Q: The target is the antitoxin subunit of a toxin-antitoxin system from unclassified Ignavibacteria, possibly just one domain of it.

Target sequence: MSKEIIAEKIDLILESISIIHERMSKINSADQFVSSPFGIMLLDSIVIRLQIIGEQTKGIDKLDKLLLPKFPSVEWNKIMRLRDLISHHYEDIDYEDIDYEIVFQICKNELPRLTNELQKIKLELRDT

Starting minibinder: DAFAEFIAEFSRKQDRLLDADEDDEEARERLFRAVLPLAEELVEFFREARARGEKLSPSERRAYFLAVRIARYAQREEAEQ

This is the structural model for those sequences.
Amino acid sequence: MSKEIIAEKIDLILESISIIHERMSKINSADQFVSSPFGIMLLDSIVIRLQIIGEQTKGIDKLDKLLLPKFPSVEWNKIMRLRDLISHHYEDIDYEDIDYEIVFQICKNELPRLTNELQKIKLELRDT
Amino acid sequence: DAFAEFIAEFSRKQDRLLDADEDDEEARERLFRAVLPLAEELVEFFREARARGEKLSPSERRAYFLAVRIARYAQREEAEQ
Repeated sequence: MSKEIIAEKIDLILESISIIHERMSKINSADQFVSSPFGIMLLDSIVIRLQIIGEQTKGIDKLDKLLLPKFPSVEWNKIMRLRDLISHHYEDIDYEDIDYEIVFQICKNELPRLTNELQKIKLELRDT
Repeated sequence: DAFAEFIAEFSRKQDRLLDADEDDEEARERLFRAVLPLAEELVEFFREARARGEKLSPSERRAYFLAVRIARYAQREEAEQ
């Protein structure tokens, strides 16, 4: 039961990463997120998928608190806090903003490692 | 009202336009121009609400972020003309 639910959450995360990867393939710099209507749509779409990743990762950790720590090459607390990491509240400039440079770096540098570790977790769940 | 209309208009068309194999820049530009007045109204509305000390809900925060990005892009376009 719990292993099946965890596997489903992993599949949702992997699907979201696949969509992000396809969206990221259409640009080659963070500035493109804000330089065209197309870029603005990409950023919004990617932010939604990052939020799904964070929520599903929290769900896995809630179901089995010992599972994710077995795979320490991913900073799981960072993944679970993606919404907070990519949003900045700037009191002085009177709004909350998406840090599109951090979004770009997370998508380029963190998601491939997350993919690899999630695939390892799926194999472990099948072996037990 | 403008909040709900803004989100519905943008969300309805976003994924279809991003997933198209063919580059449909004109359709993307039409969506942007259709939502720009709503975005500007929403930015002003939420700035006034924050001046009164009100906090944004998660859904309001998402719409406000998007509205600000749309408005800033439009302002940069005017400055570059």

A: All structures and binding effects described here are computed, not measured.

Q: The first step is Q14K/Y64M/F65Y. The binder's Gln14 hydrogen-bonds to target Met41 and Asp44, its Tyr64 rests on target Tyr95, and its Phe65 covers target Glu96, Asp97 and Ile98. What happens?

A: Predicted affinity decreases. No reliable pose emerges, and the three substitutions cannot be judged separately.

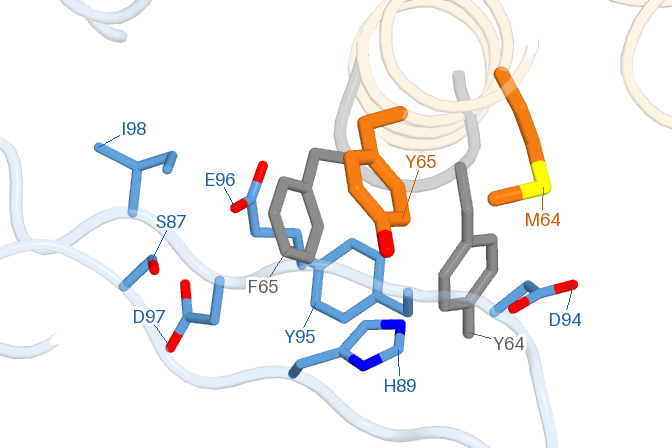
F65Y and Y64M near target Asp94 to Ile98, with old side chains gray, new ones orange and target residues blue. Here and below, any dashes link polar atoms that lie close in one sampled model; the discussion ignores those that don't recur across predictions.

Q: Next is F32D, in the binder's second helix, where Phe32 lies against target Pro37 and Ile40.

A: Predicted affinity is essentially unchanged. The binder shifts, and Asp32 keeps the Pro37 contact while hydrogen-bonding to the backbone of target Phe38. That bond may offset the lost ring.

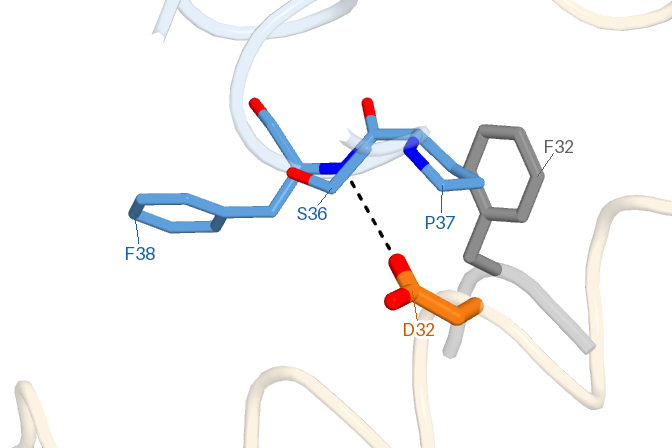
F32D beside target Ser36, Pro37 and Phe38, with the old binder overlaid on the new pose.

Q: What about F10L/L17A/Y73F? Binder Phe10 contacts target Met41, which binder Leu17 only grazes, and binder Tyr73 covers target Ser35, Ser36, Pro37 and Ile40.

A: The predicted effect is strongly negative, with no dependable pose. Smaller side chains around Met41 might loosen the packing, but no substitution is isolated.

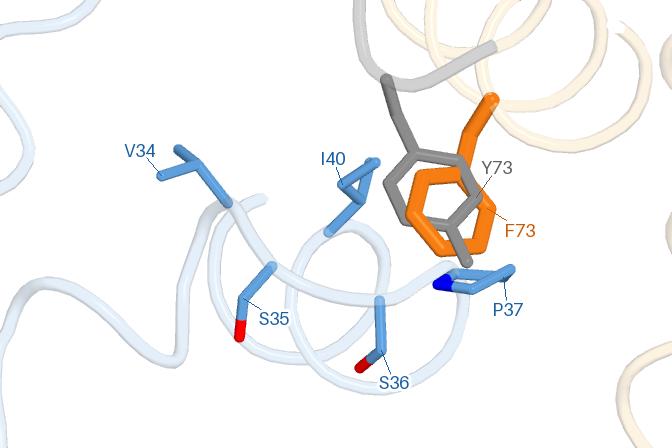
Y73F beside target Val34 to Pro37 and Ile40.

Q: R62F changes the binder's third helix, where Arg62 forms a salt bridge with target Asp44 and touches target Ile48.

A: Predicted affinity decreases sharply, and the binder has no clear placement. Arginine offers both a greasy stem and a charged tip, so a rigid, neutral ring probably suits this partly acidic site poorly.

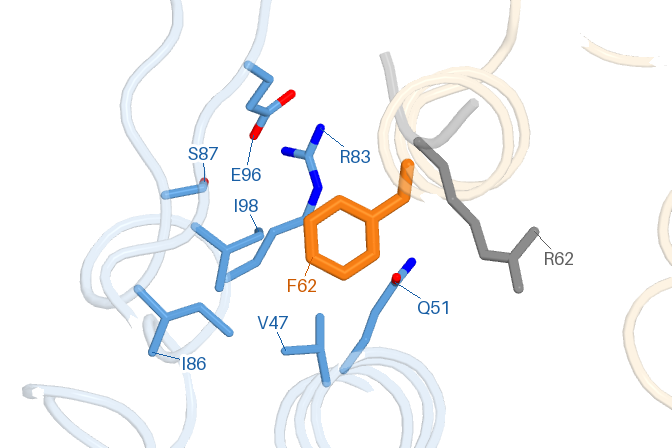
R62F near target Val47, Gln51, Arg83 and Glu96.

Q: And L18R/Y64Q? Binder Leu18 nestles among target Arg23, Phe38, Met41 and Leu42, while binder Tyr64 meets target Tyr95.

A: There is a large decrease in predicted affinity, and the pose is uncertain. A positive charge in a greasy patch beside Arg23 is a plausible cause, though losing the tyrosine could also matter.

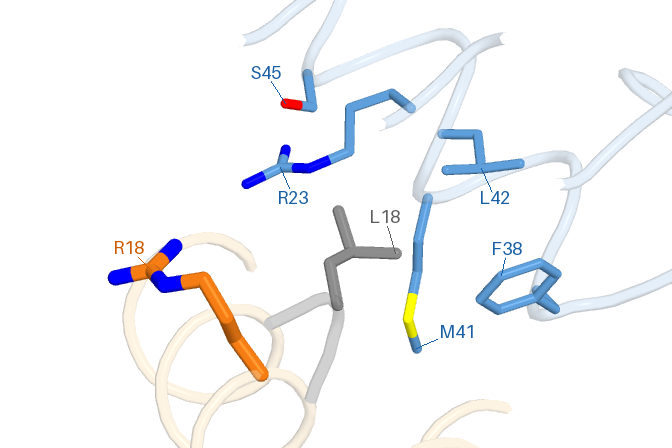
L18R among target Arg23, Phe38, Met41 and Leu42, with the variant overlaid on the earlier pose.

Q: Now comes A20L/R50E/F65R. The binder's loop residue Ala20 brushes target Lys26, its Arg50 bonds to target His89 and Asp94, and its Phe65 lies along target Glu96 to Ile98.

A: The predicted effect is neutral. In a shifted pose, Leu20 still only brushes Lys26 and Glu50 has no lasting target contact. Arg65 forms a salt bridge with Glu96 and hydrogen-bonds to the backbone of target Tyr90, but approaches the like-charged target Arg83. Gains and losses may cancel.

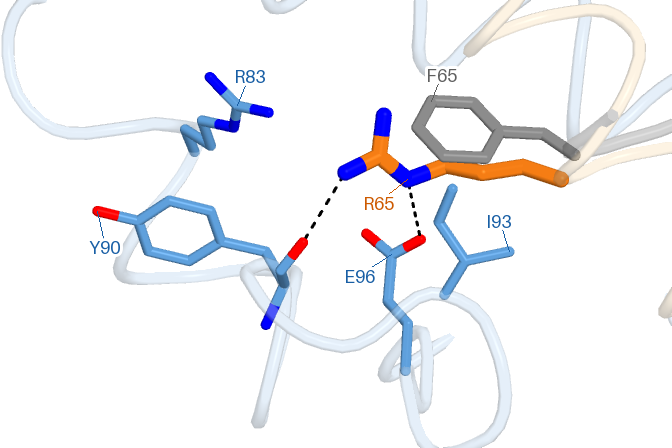
F65R with target Arg83, Tyr90, Ile93 and Glu96, with the old binder overlaid on the new pose.

Q: L18H/Y64H replaces the binder's leucine in the target's Met41 and Leu42 patch, and its tyrosine against target Tyr95. How does it fare?

A: Predicted affinity decreases steeply, again without a trustworthy pose. A polar ring may be a poor substitute for leucine, but position 64 changes too, so the cause stays ambiguous.

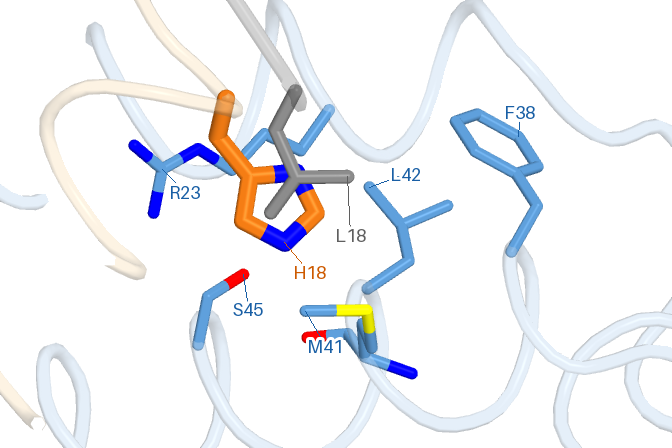
L18H among target Arg23, Phe38, Met41, Leu42 and Ser45.

Q: What does Q14V/F65N do? It removes binder Gln14, bonded to target Met41 and Asp44, and binder Phe65, lying over target Glu96 to Ile98.

A: Its predicted effect is negative. Val14 touches Met41 without hydrogen bonds, while Asn65 meets target Tyr95 and bonds to the Glu96 backbone. The binder shifts and its Leu18 leaves target Arg23 and Phe38. Either substitution could be responsible.

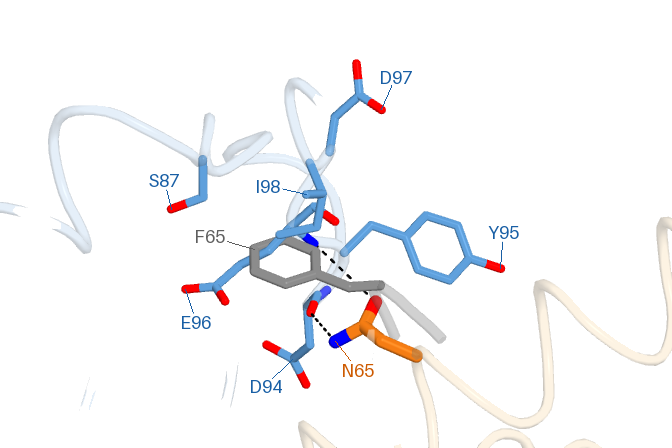
F65N beside target Ser87 and Asp94 to Ile98.

Q: F10A trims the ring in the binder's first helix that contacts target Met41.

A: Predicted affinity decreases greatly, and no convincing pose remains. Together with the earlier leucine variant, this suggests that the large ring matters, either against Met41 or in supporting the binder's own helices.

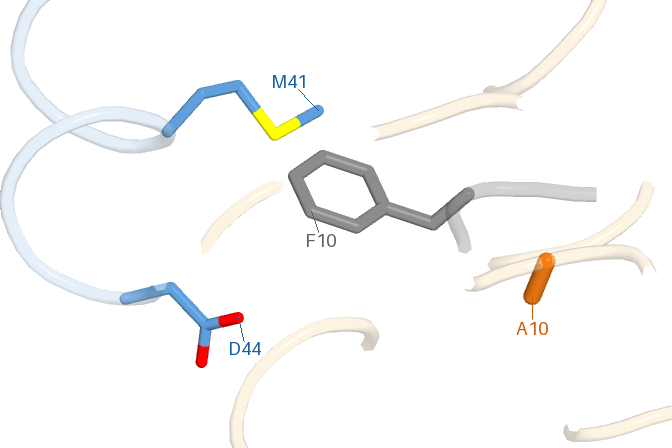
F10A near target Met41 and Asp44.

Q: What about F6T/F32D? Binder Phe6 has no stable target contact, and binder Phe32 sits on target Pro37 and Ile40.

A: Predicted affinity increases, and this becomes the parent sequence. Asp32 again touches Pro37 and bonds to the backbone of target Phe38. As the pose shifts, binder Leu17, Val35 and Arg61 reach target Phe38, Met41 and Asp94, respectively. F32D alone was neutral, so F6T appears to help in this pairing. Thr6 stays off the target, and the contacts do not explain how.

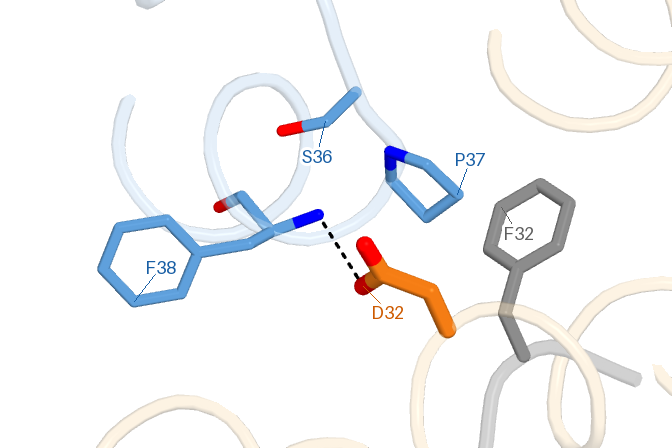
F32D beside target Ser36, Pro37 and Phe38, with the old binder overlaid on the new pose.

Q: In the new parent sequence, Phe65 lies across target Asp94, Tyr95 and Glu96. What does F65I do?

A: The predicted effect is negative. Of those residues, Ile65 reaches only Glu96, suggesting that a short, branched side chain covers this strand less well.

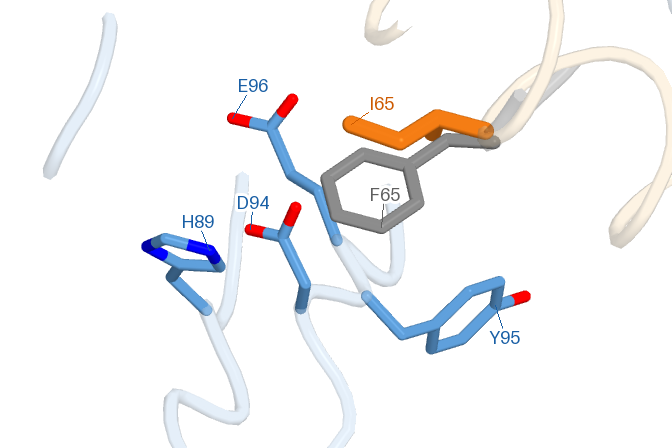
F65I beside target His89, Asp94, Tyr95 and Glu96.

Q: L18M changes the binder leucine that now touches target Arg23, Met41 and Leu42.

A: Predicted affinity decreases. Met18 keeps Met41 and Leu42 but misses Arg23. Hydrophobicity alone seems insufficient, and leucine's branched shape probably fits better.

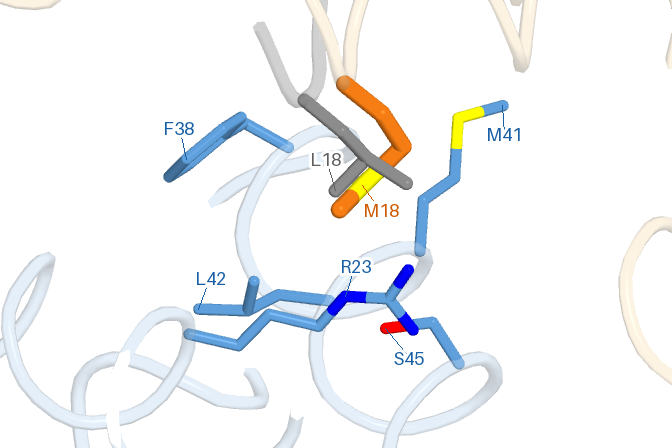
L18M among target Arg23, Phe38, Met41 and Leu42.

Q: And L36I, in the binder's second helix, where Leu36 hardly reaches target Pro37?

A: The predicted effect is positive, so L36I joins the parent sequence. Ile36 settles against Pro37, and binder Arg69 gains a hydrogen bond to the backbone of target Glu96. Branching nearer the backbone may place the side chain more snugly against the proline ring.

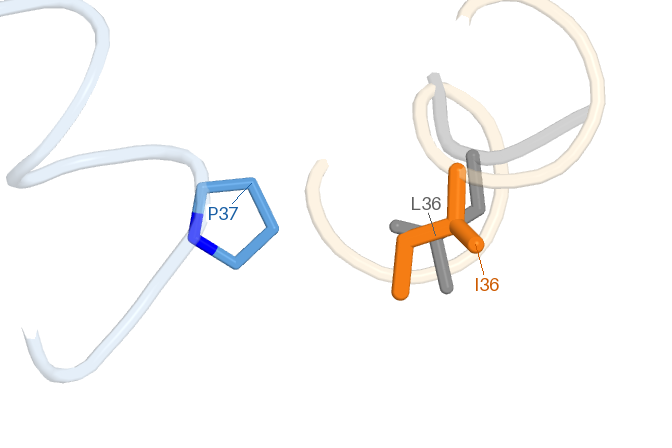
L36I beside target Pro37.

Q: Next is L18Y/R61A/I70V. Binder Leu18 contacts target Arg23, Met41 and Leu42, binder Arg61 pairs with target Asp94, and binder Ile70 touches target Pro37, Ile40 and Met41.

A: Predicted affinity decreases sharply. Tyr18 keeps the leucine's contacts, adding target Ser45 and a bond to the Met41 backbone. However, Ala61 trades the salt bridge for contact with target Tyr90, and Val70 retains only Pro37. Those losses may outweigh the additions, though none is isolated.

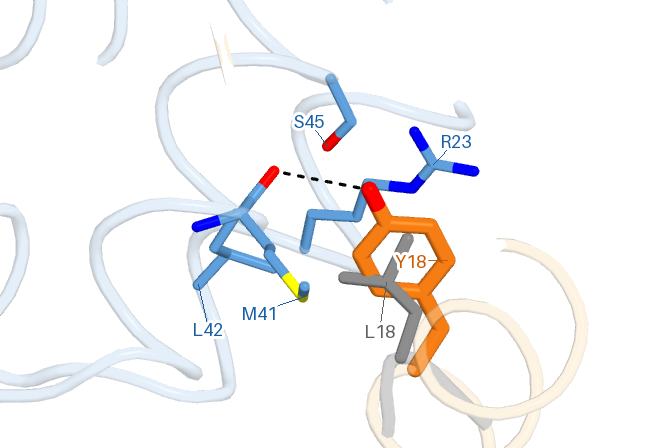
L18Y among target Arg23, Met41, Leu42 and Ser45.

Q: I70T alters only the binder's isoleucine against target Pro37, Ile40 and Met41.

A: The predicted effect is strongly negative. Like valine, Thr70 reaches only Pro37, and binder Phe10 and Leu17 also lose Met41. Isoleucine's nonpolar bulk probably holds this cluster together.

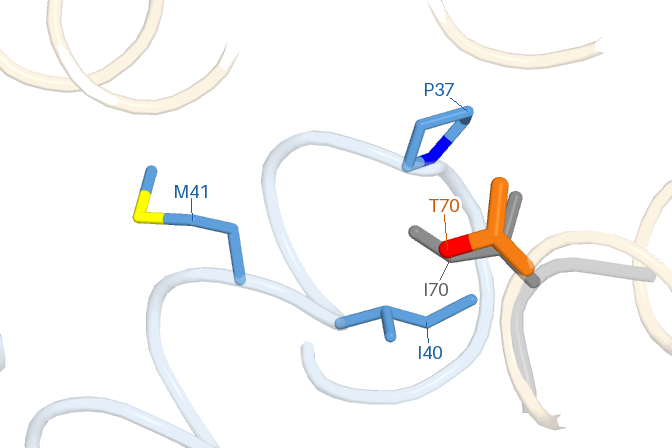
I70T beside target Pro37, Ile40 and Met41.

Q: What about F65W, enlarging the binder ring that lies over target Asp94 to Glu96?

A: Predicted affinity decreases. Trp65 hydrogen-bonds to the Asp94 backbone but loses the packing, and binder Arg61 loses its salt bridge to Asp94. The larger ring may not lie as well along the strand.

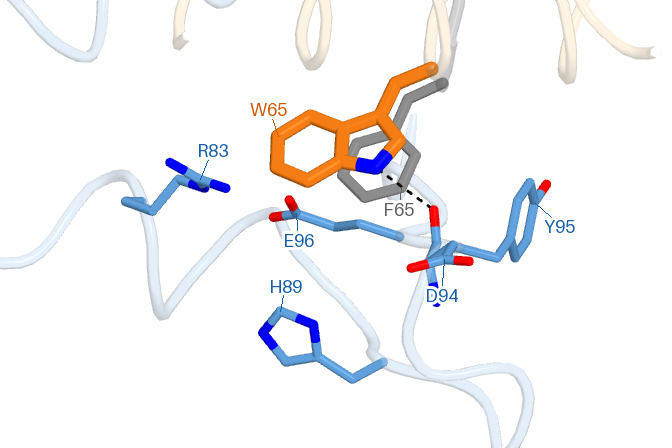
F65W near target Arg83, His89 and Asp94 to Glu96.

Q: With L17K/R69Q, the binder gives up Leu17, against target Phe38 and Met41, and Arg69, which touches target Ile40 and bonds to the backbone of target Glu96.

A: A large decrease in predicted affinity follows. Lys17 still touches Phe38 and Met41 and adds target Pro37, while Gln69 turns to target Tyr95. Binder Phe10 and Val35 lose Met41. A charge in the greasy patch, the missing arginine, or both could be to blame.

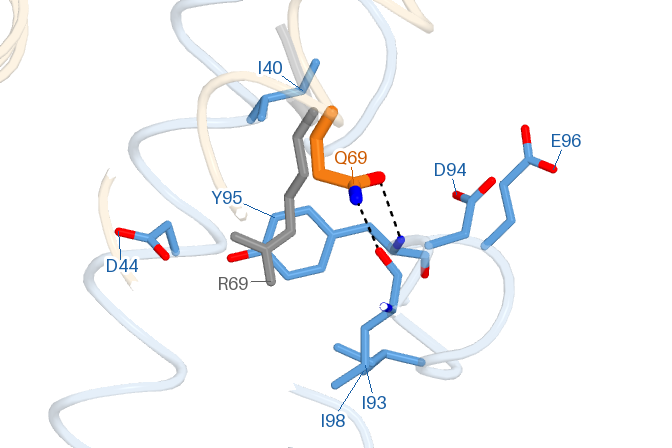
R69Q near target Ile40, Asp44 and Ile93 to Glu96.

Q: And Q14V/L17A/Y73F? Binder Gln14 touches target Met41 and bonds to target Asp44, binder Leu17 contacts target Phe38 and Met41, and binder Tyr73 covers target Ser35 to Pro37 and Ile40.

A: Predicted affinity increases, and all three enter the parent sequence. Val14 and Ala17 both touch Met41, Phe73 keeps the tyrosine's contacts, and binder Asp32 now packs against Phe38. Compact nonpolar side chains may fit better around Met41, but the credit cannot be divided. Each appeared earlier in an unfavorable combination, so the accompanying substitutions and the parent sequence seem to matter.

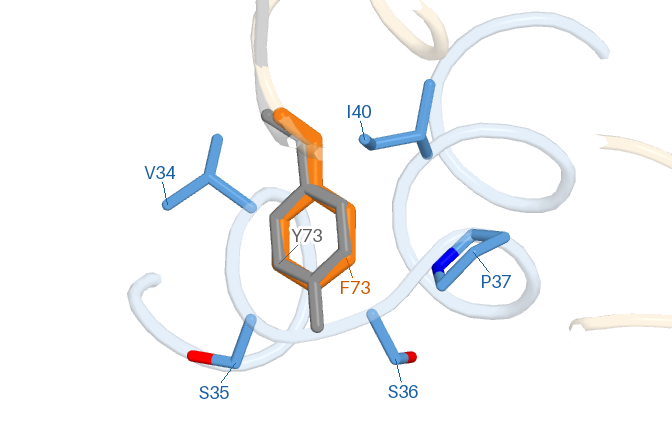
Y73F beside target Val34 to Pro37 and Ile40.

Q: Which design is best overall?

A: The one carrying F6T/Q14V/L17A/F32D/L36I/Y73F. Its predicted affinity is far higher than the starting design's, and its interface is modelled with confidence.

Final sequence: DAFAETIAEFSRKVDRALDADEDDEEARERLDRAVIPLAEELVEFFREARARGEKLSPSERRAYFLAVRIARFAQREEAEQ

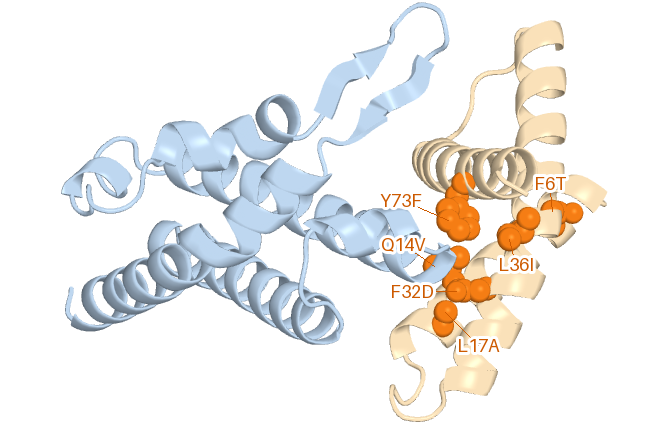
The whole final complex, with the target pale blue, the binder pale orange and side chains that differ from the start as orange spheres.

Q: What does this target want from a binder?

A: The predictions favor a closely fitted nonpolar surface over target Pro37, Ile40, Met41 and Leu42. On the binder, that means leucine at 18, isoleucine at 36 and 70, and an aromatic ring at 73. Valine at 14 and alanine at 17 work alongside Phe73, and aspartate at 32 can bond to the target's Phe38 backbone. Threonine at 6 seems helpful alongside Asp32, despite lying off the interface.

Toward the target's acidic residues, the predictions favor keeping binder Arg61, paired with Asp94, and Arg69, paired with Asp44, though neither is changed alone. Binder Arg62 is worth keeping even though it ends up touching only target Ile48. At binder position 65, phenylalanine suits the target's Tyr95 and Glu96 better than isoleucine or tryptophan, while arginine is tolerated in one combination.

The predictions argue against shrinking binder Ile70, replacing Leu18 or putting phenylalanine at 62. They also disfavor shrinking Phe10, although it no longer contacts Met41 in the final model. Positive charges at binder positions 14, 17 and 18, around target Met41, appear only in unfavorable combinations and are best avoided.